Mutations in a minibinder against a Csy4 family protein

The target is a CRISPR-associated protein of the Csy4 family from Pasteurellaceae, possibly a single domain of it: MSELTHYIELKAIPQVDILQTDVIAHGLQILHKFLPLYQGQIGLSFPAYGLGRTLGGIIRVFGNEQHCTQIKTQLIGEGLQDYVLITSVTPVPEEIVEYHRYQRVHRKGQSAIRRTEKFLTQQGKWTEDVRKEMLIHQQNQKTFPHVKLKSSSTKQHFVLAIRQFRLAEPASGLFNAYGLSQVATVPHF

The starting binder, and first reference, is a 67-residue minibinder: SNFSDEQIEAVLEFYLYYAKEYDRYSAMEDAGTLTPEQRREFQAVLELYYQAQQRMDDVLAEFEAQQ

In silico complex, binder last:
């Protein structure tokens, strides 16, 4: 079980030639290199989530004291301190009454429906009812704060969109390689 | 393709069912009407919805690789 007892914050430093969202994307890019080493025990939060329809300018990184110390060293080794202020390893407050879950959203666009239509038409399974249900679902999809990232393996850009859920009770579980989870929460304070 | 008619129908039905369930629970959360029990149900629906998306994407990718 992951124990989120400590945290550090990465606070974007204002710069003339670099957008805040690009600094946050860069921070997430670097974190992604190291978070898999911690076997799902590191969670992220975005204390300024939703400001200007962005993730905000702060990434909070949760783990135990040893993990937060190791991550801070790794981030400094990547030179991230040139772009963010990295705070000291700090205990999570004892009285937490609000928890957040940050979960990746996979938004499907018009091309996804066209791909599905082509396949199902060839299989004789593309009906009017199927088309209507897929369009209704597409129309119900919401936009969420996001950043553009670059895959190191494919060199392709992609969008990481993140939905925040606000909860009264914590949930335990593992975080993915971006520190996000479909189950696990981080404390909010 | 590597999929029978029955397999394709199962993937499609799985996707359409959980897309609708996801939309239903997401609307309740936006309205602030989720009970604690429904919140637990939504967590299970989310897992199955993303599994359904992944299954559909895998089928589409395999189809496209054969074009």
């Amino acid at each position: 079980m992951s124990e989120l007892t400590h945290y550090i914050e990465l606070k974007a430093i204002p710069q003339v030639d670099i957008l805040q969202t690009d600094v946050i994307a860069h921070g997430l890019q670097i974190l992604h290199k190291f978070l898999p080493l911690y076997q799902g025990q590191i969670g992220l939060s975005f204390p300024a989530y939703g400001l200007g329809r962005t993730l905000g300018g702060i990434i909070r990184v949760f783990g135990n004291e040893q993990h937060c110390t190791q991550i801070k060293t790794q981030l400094i080794g990547e030179g991230l301190q040139d772009y963010v202020l990295i705070t000291s390893v700090t205990p999570v407050p004892e009285e937490i009454v609000e928890y957040h879950r940050y979960q990746r959203v996979h938004r499907k666009g018009q091309s996804a429906i066209r791909r599905t239509e082509k396949f199902l038409t060839q299989q004789g399974k593309w009906t009017e009812d199927v088309r209507k249900e897929m369009l209704i679902h597409q129309q119900n999809q919401k936009t969420f704060p996001h950043v553009k990232l670059k895959s190191s393996s494919t060199k392709q850009h992609f969008v990481l969109a993140i939905r925040q859920f606000r909860l009264a009770e914590p949930a335990s579980g593992l975080f993915n390689a971006y520190g996000l989870s479909q189950v696990a929460t981080v404390p909010h304070f | 393709s590597n999929f029978s008619d029955e397999q394709i129908e199962a993937v499609l039905e799985f996707y359409l069912y959980y897309a609708k369930e996801y939309d239903r629970y997401s609307a309740m959360e936006d309205a602030g009407t989720l009970t604690p029990e429904q919140r637990r149900e939504f967590q299970a629906v989310l897992e199955l919805y993303y599994q359904a998306q992944q299954r559909m994407d895998d089928v589409l990718a395999e189809f496209e690789a054969q074009q």

All structures and binding changes described here are computed predictions, not measurements.

With Leu46 to Asn, Glu47 to Lys and Glu62 to Asp in place on the binder's second helix, predicted binding is stronger than for the starting design. Asn46 still rests against target Phe165, as the leucine does, and its amide adds a hydrogen bond to target Gln103. Neither Lys47 nor Asp62 makes a lasting contact. The new hydrogen bond is a plausible cause, but the three mutations are not tested separately. All three are carried into the new reference.

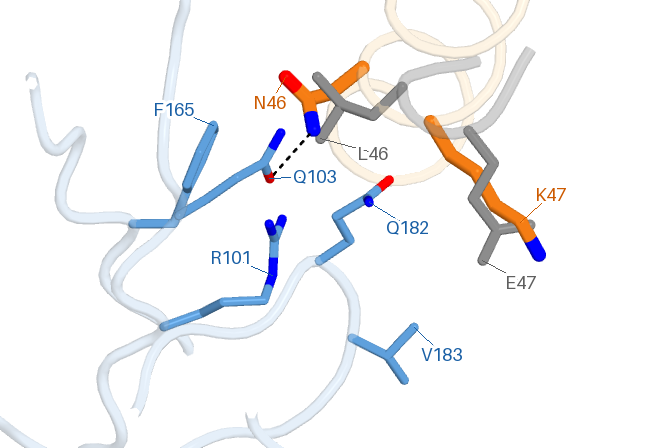
Leu46 to Asn and Glu47 to Lys near target Gln103, Phe165, Gln182 and Val183, with old side chains gray, new ones orange and target residues blue. These views use one predicted model apiece and draw its polar contacts as dashes; some don't hold up in repeat predictions, and the text doesn't count them.

The variant with Leu16 to Phe and Arg40 to Lys, modelled in complex with the target, appears to be a weaker binder. On the first helix, Phe16 meets the same target residues as the leucine: Val130, Glu133 and Met134. Nearby, however, binder Asp5, Leu12 and Tyr15 lose their respective contacts with target Lys125, Val130 and Met134, suggesting that the larger ring nudges the helix away. Lys40 gives up only a glancing contact with target Glu169. The reference stays.

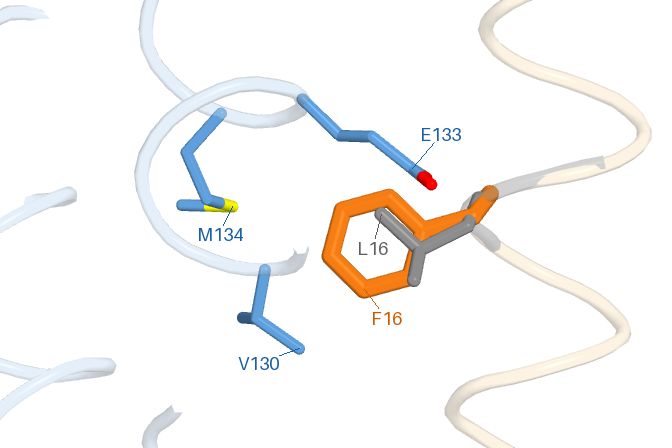
Leu16 to Phe beside target Val130, Glu133 and Met134.

The Glu64 to Asp variant is predicted to keep about the same affinity. Near the end of the second helix, either acid forms a salt bridge with target Arg115, so this pairing seems to tolerate a shorter side chain. The reference keeps Glu64.

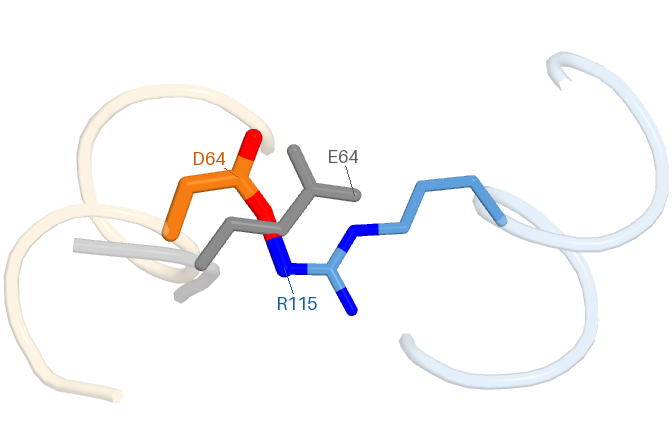
Glu64 to Asp beside target Arg115.

For Gln43 to Asp, Asn46 to Leu and Asp57 to Trp together, the predicted binding outlook is negative. Each removes a polar link from the second helix: the hydrogen bond to target Arg101, the hydrogen bond to target Gln103 and the salt bridge to target Lys108, respectively. Trp57 lies against that lysine but cannot pair with its charge, and binder Phe42 comes away from target Phe165. Any of these losses may contribute, and the variant is dropped.

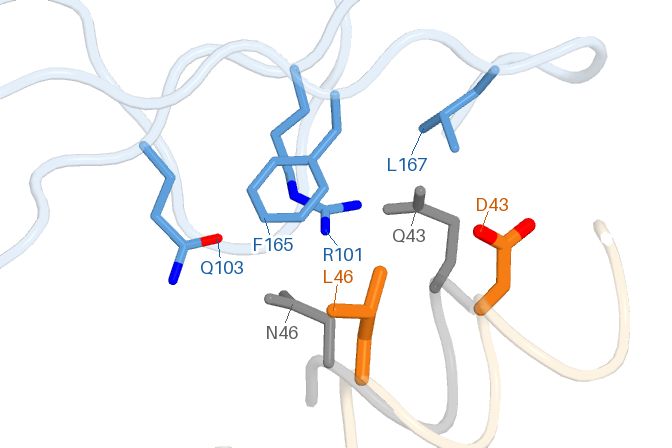
Asn46 to Leu and Gln43 to Asp among target Arg101, Gln103, Phe165 and Leu167.

With Ser26 to Asp, Gln43 to Glu and Asn46 to Leu in place, predicted binding is about the same as for the reference. The hydrogen bond to target Gln103 disappears again, as does the contact between binder Phe42 and target Phe165. This time Glu43, longer than aspartate, forms a salt bridge with target Arg101, while Asp26 pairs with target Lys142 and Arg163. Gains and losses may cancel. None of the three is kept.

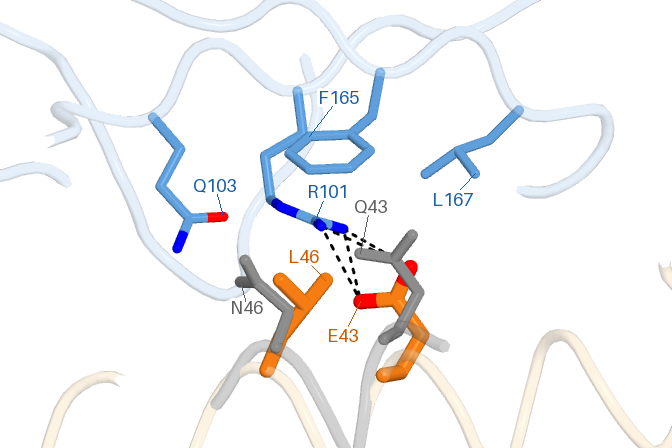
Gln43 to Glu and Asn46 to Leu among target Arg101, Gln103, Phe165 and Leu167.

Modelled with the target, the Gln43 to Met variant seems no different as a binder. Methionine gives up the hydrogen bond to target Arg101 but lies against target Phe165 as well as Leu167. This looks like an even trade of polar for nonpolar contact, and Gln43 stays.

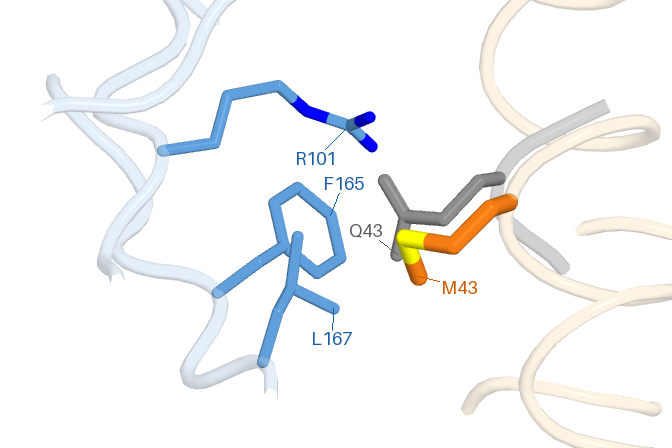
Gln43 to Met near target Arg101, Phe165 and Leu167.

The variant with Lys20 to Arg and Val59 to Ile is expected to roughly hold its affinity. Both mutations preserve the local chemistry: Arg20 maintains the salt bridge to target Glu133, and Ile59 maintains the hydrophobic contact with target Phe119. The reference is unchanged.

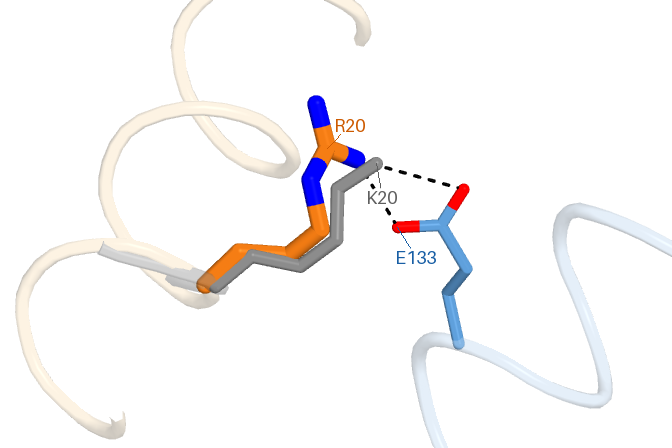
Lys20 to Arg beside target Glu133.

For Tyr49 to Ile, Met56 to Trp and Phe63 to Asn, the computed binding outlook is strongly negative. Ile49 loses both the tyrosine's hydrogen bond and its packing with target His137, while Asn63 retains target Phe119 but loses Gln122. Trp56 engages target Thr116, Phe119 and Leu120, where methionine hardly reaches the surface, yet several first-helix contacts vanish. The loss of two aromatic side chains, crowding by tryptophan, or both could be responsible. The variant is discarded.

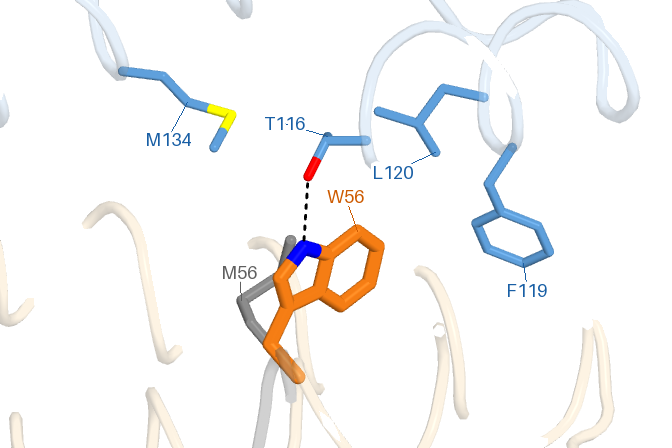
Met56 to Trp among target Thr116, Phe119, Leu120 and Met134.

With Ala19 to Arg and Tyr50 to Thr in place, predicted binding is far weaker than for the reference. The binder cannot be placed reliably, so there are no new contacts to interpret. In the reference, Ala19 sits against target His137, whereas Tyr50 only grazes target Gln182. A long, charged arginine may not fit in the alanine's space, although its effect is not isolated. Neither mutation is kept.

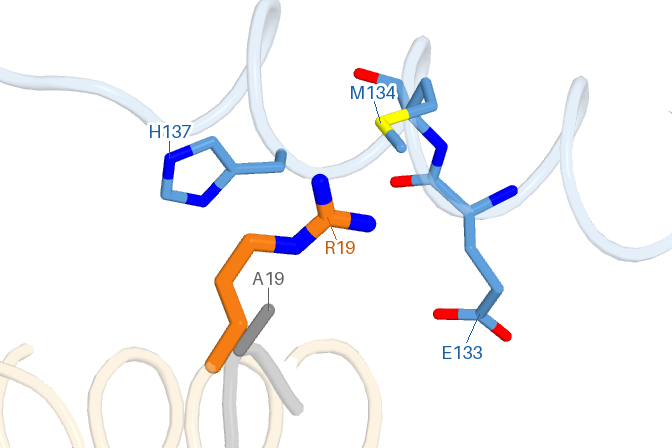
Ala19 to Arg near target Glu133, Met134 and His137.

The variant combining Leu12 to Lys, Tyr50 to Trp and Glu64 to Arg is modelled as a far weaker binder, again with no dependable bound arrangement. In the reference, Leu12 nestles against target Leu120 and Val130, a poor setting for a charge, and Glu64 pairs with target Arg115, which would tend to repel an arginine. Either mismatch could matter, as could the added bulk of Trp50. The reference stands.

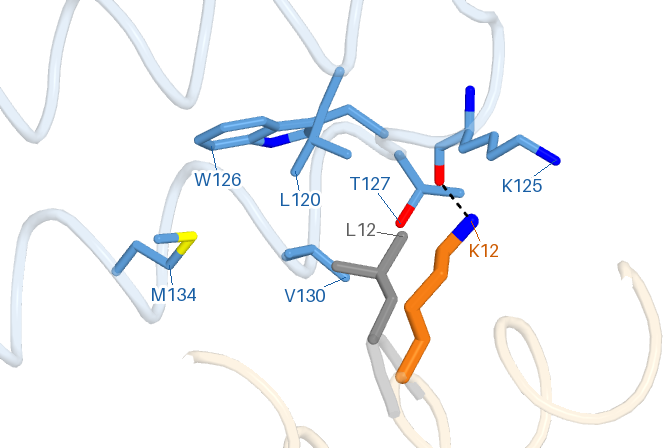
Lys12 in place of Leu12, near target Leu120, Lys125, Trp126, Val130 and Met134.

The Arg39 to Gln variant is predicted to gain affinity. Early in the second helix, Arg39 only brushes target Arg166, and Gln39 makes similarly faint contact with target Arg166, Leu167 and Ala168. These contacts do not explain the gain, though removing a positive charge beside a target arginine may ease repulsion. Gln39 joins the reference.

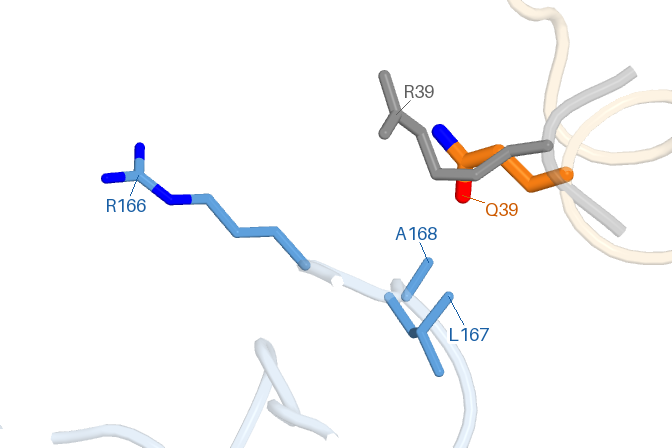
Arg39 to Gln beside target Arg166, Leu167 and Ala168.

For Ile8 to Arg, the predicted binding outlook is strongly negative. Ile8, early in the first helix, fits against target Phe119 and Lys125. Arginine still touches target Phe119 and adds a hydrogen bond to target Gln123, but binder Asp5, Leu12 and Tyr15 lose their contacts with target Lys125, Val130 and Met134. A branched hydrophobic side chain seems to seat this end of the helix in a way that one hydrogen bond cannot replace. Ile8 stays.

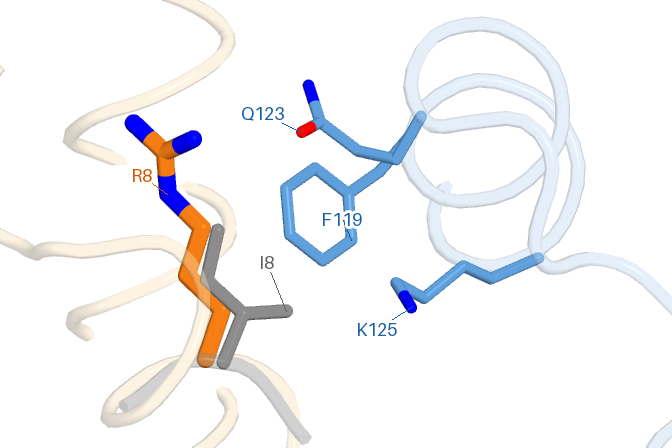
Ile8 to Arg near target Phe119, Gln123 and Lys125.

With Lys20 to Arg and Asp57 to Glu in place, computed binding is about the same as for the reference. Arg20 again pairs with target Glu133, while the longer Glu57 switches its salt bridge from target Lys108 to Arg115. Each charge still has a partner, which may be why little changes. Neither mutation is carried forward.

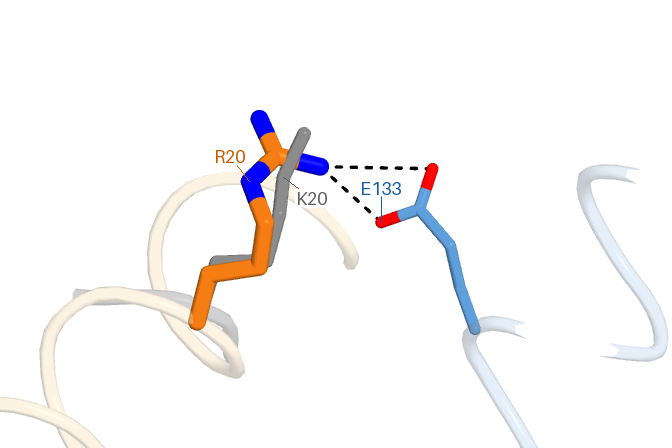
Lys20 to Arg alongside target Glu133.

The variant with Ser26 to Tyr, Asp30 to Tyr and Gln39 to Phe, modelled on the target, appears to be a far weaker binder. Tyr26 leans on target Phe144 and Arg163, and Phe39 on target Phe165 and Leu167. Tyr30, however, forfeits the salt bridge to target Lys142 and finds no stable replacement, while binder Leu16 and Gln43 lose their packing with target Glu133 and Leu167. The new aromatic contacts apparently do not make up for what is disturbed. The variant is set aside.

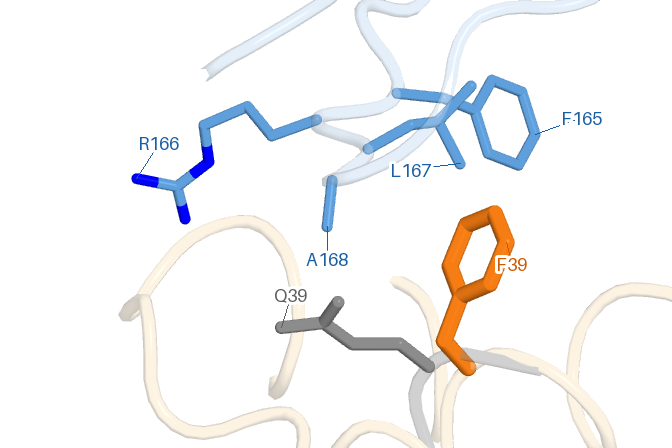
Gln39 to Phe near target Phe165, Arg166, Leu167 and Ala168.

The Val59 to Trp variant is predicted to retain roughly the same affinity. Both side chains rest on target Phe119, and a few contacts shift elsewhere. The position seems to have room for a large ring without profiting from it, and the reference keeps Val59.

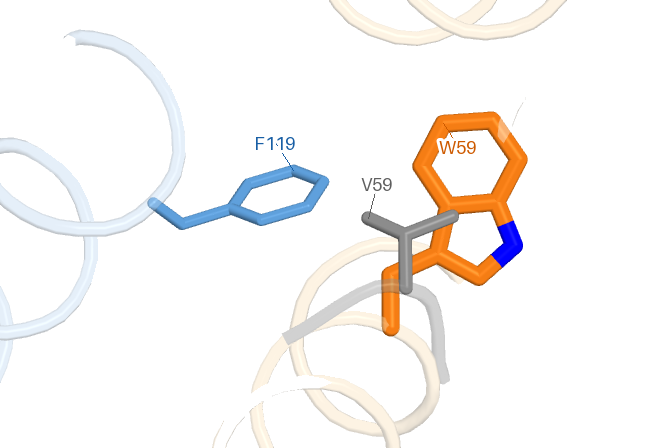
Val59 to Trp beside target Phe119.

For Glu9 to Asp with Leu16 to Val, the predicted binding outlook is positive. Asp9 keeps the salt bridge to target Lys125, while Val16 touches only target Glu133, giving up Val130 and Met134. Farther away, binder Pro36, Phe42 and Gln43 gain contacts with target Ala168, Arg163 and Phe165, respectively. Shorter side chains on the first helix may let the whole binder settle differently, though neither mutation can be credited alone. Both enter the reference.

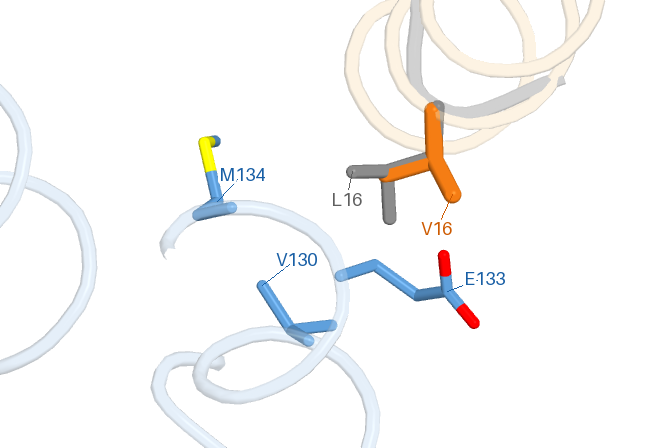
Leu16 to Val beside target Val130, Glu133 and Met134.

With Ser26 to Asp alone in place, predicted binding is about level with the reference. Aspartate replaces a hydrogen bond to target Arg163 with salt bridges to target Lys142 and Arg163. Meanwhile binder Phe42 leaves that arginine, and binder Gln43 loses its contacts with target Arg101 and Phe165, which may offset the new charge pairs. Ser26 stays.

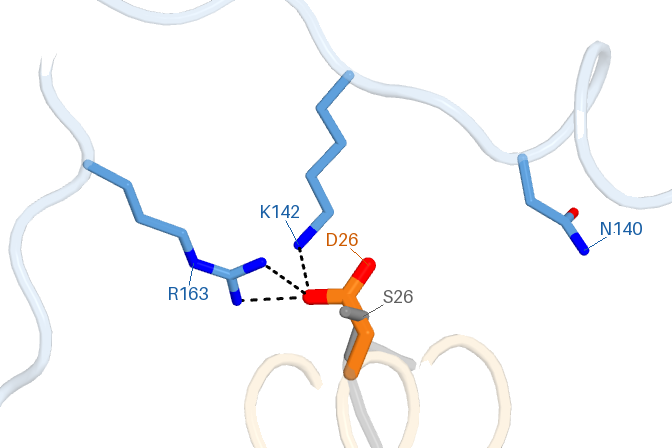
Ser26 to Asp near target Asn140, Lys142 and Arg163.

The variant with Phe3 to Tyr, Ile8 to Ser and Ser26 to Asp seems a weaker binder when modelled with the target. Binder position 3, in a loop, makes no lasting contact either way, and Asp26 forms the same salt bridges that are neutral in the preceding variant. That points to Ser8, which still touches target Phe119 but no longer reaches Lys125. As with arginine at this position, binder Asp5, Leu12 and Tyr15 lose their contacts. The variant is not kept.

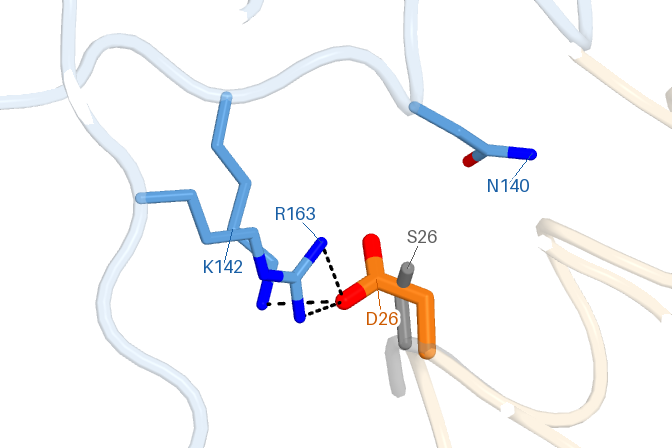
Ser26 to Asp with target Asn140, Lys142 and Arg163.

The best design overall carries Glu9 to Asp, Leu16 to Val, Arg39 to Gln, Leu46 to Asn, Glu47 to Lys and Glu62 to Asp. It is predicted to bind far better than the starting design, and its interface is modelled with confidence. Its sequence is: SNFSDEQIDAVLEFYVYYAKEYDRYSAMEDAGTLTPEQQREFQAVNKLYYQAQQRMDDVLADFEAQQ

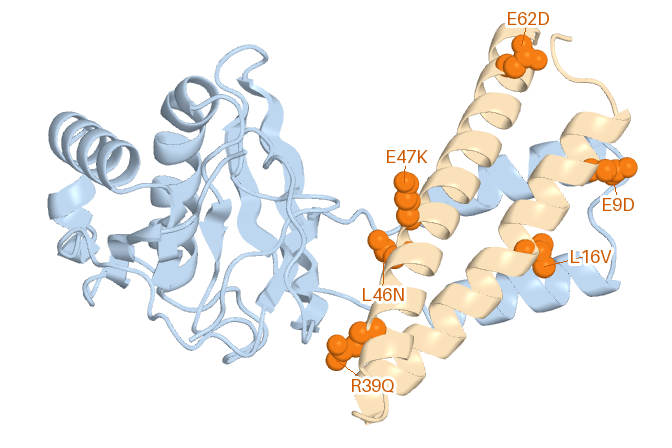
The final complex, with the target pale blue, the binder pale orange and side chains that differ from the start as orange spheres.

Against this target, the predictions favor hydrophobic binder residues over the patch formed by target Phe119, Leu120, Val130 and Met134. Binder Ile8 has the clearest support, and Leu12, Tyr15, Val59, Leu60 and Phe63 complete that surface. Around target His137, the favored binder has a small Ala19 with hydrogen bonds from Asp23 and Tyr49. Valine at binder position 16, accompanied by Asp9, fares better than the larger side chains tried.

Along the target's strands, the predictions favor binder Phe42 against target Phe165, with neutral amides at binder positions 39, 43 and 46, although 43 also accepts methionine. Elsewhere the favored design matches charges: binder acids at 5 and 9 face target Lys125, those at 29, 30, 57 and 64 face target Arg163, Lys142, Lys108 and Arg115, and a basic residue at 20 faces target Glu133. The predictions argue against polar or charged residues at binder position 8 and arginine at 39. Less certainly, because the mutations come in groups, they also disfavor a charge at 12, bulk at 16 or 19, removing the rings at 49 and 63, and replacing paired acids with aromatic or basic residues.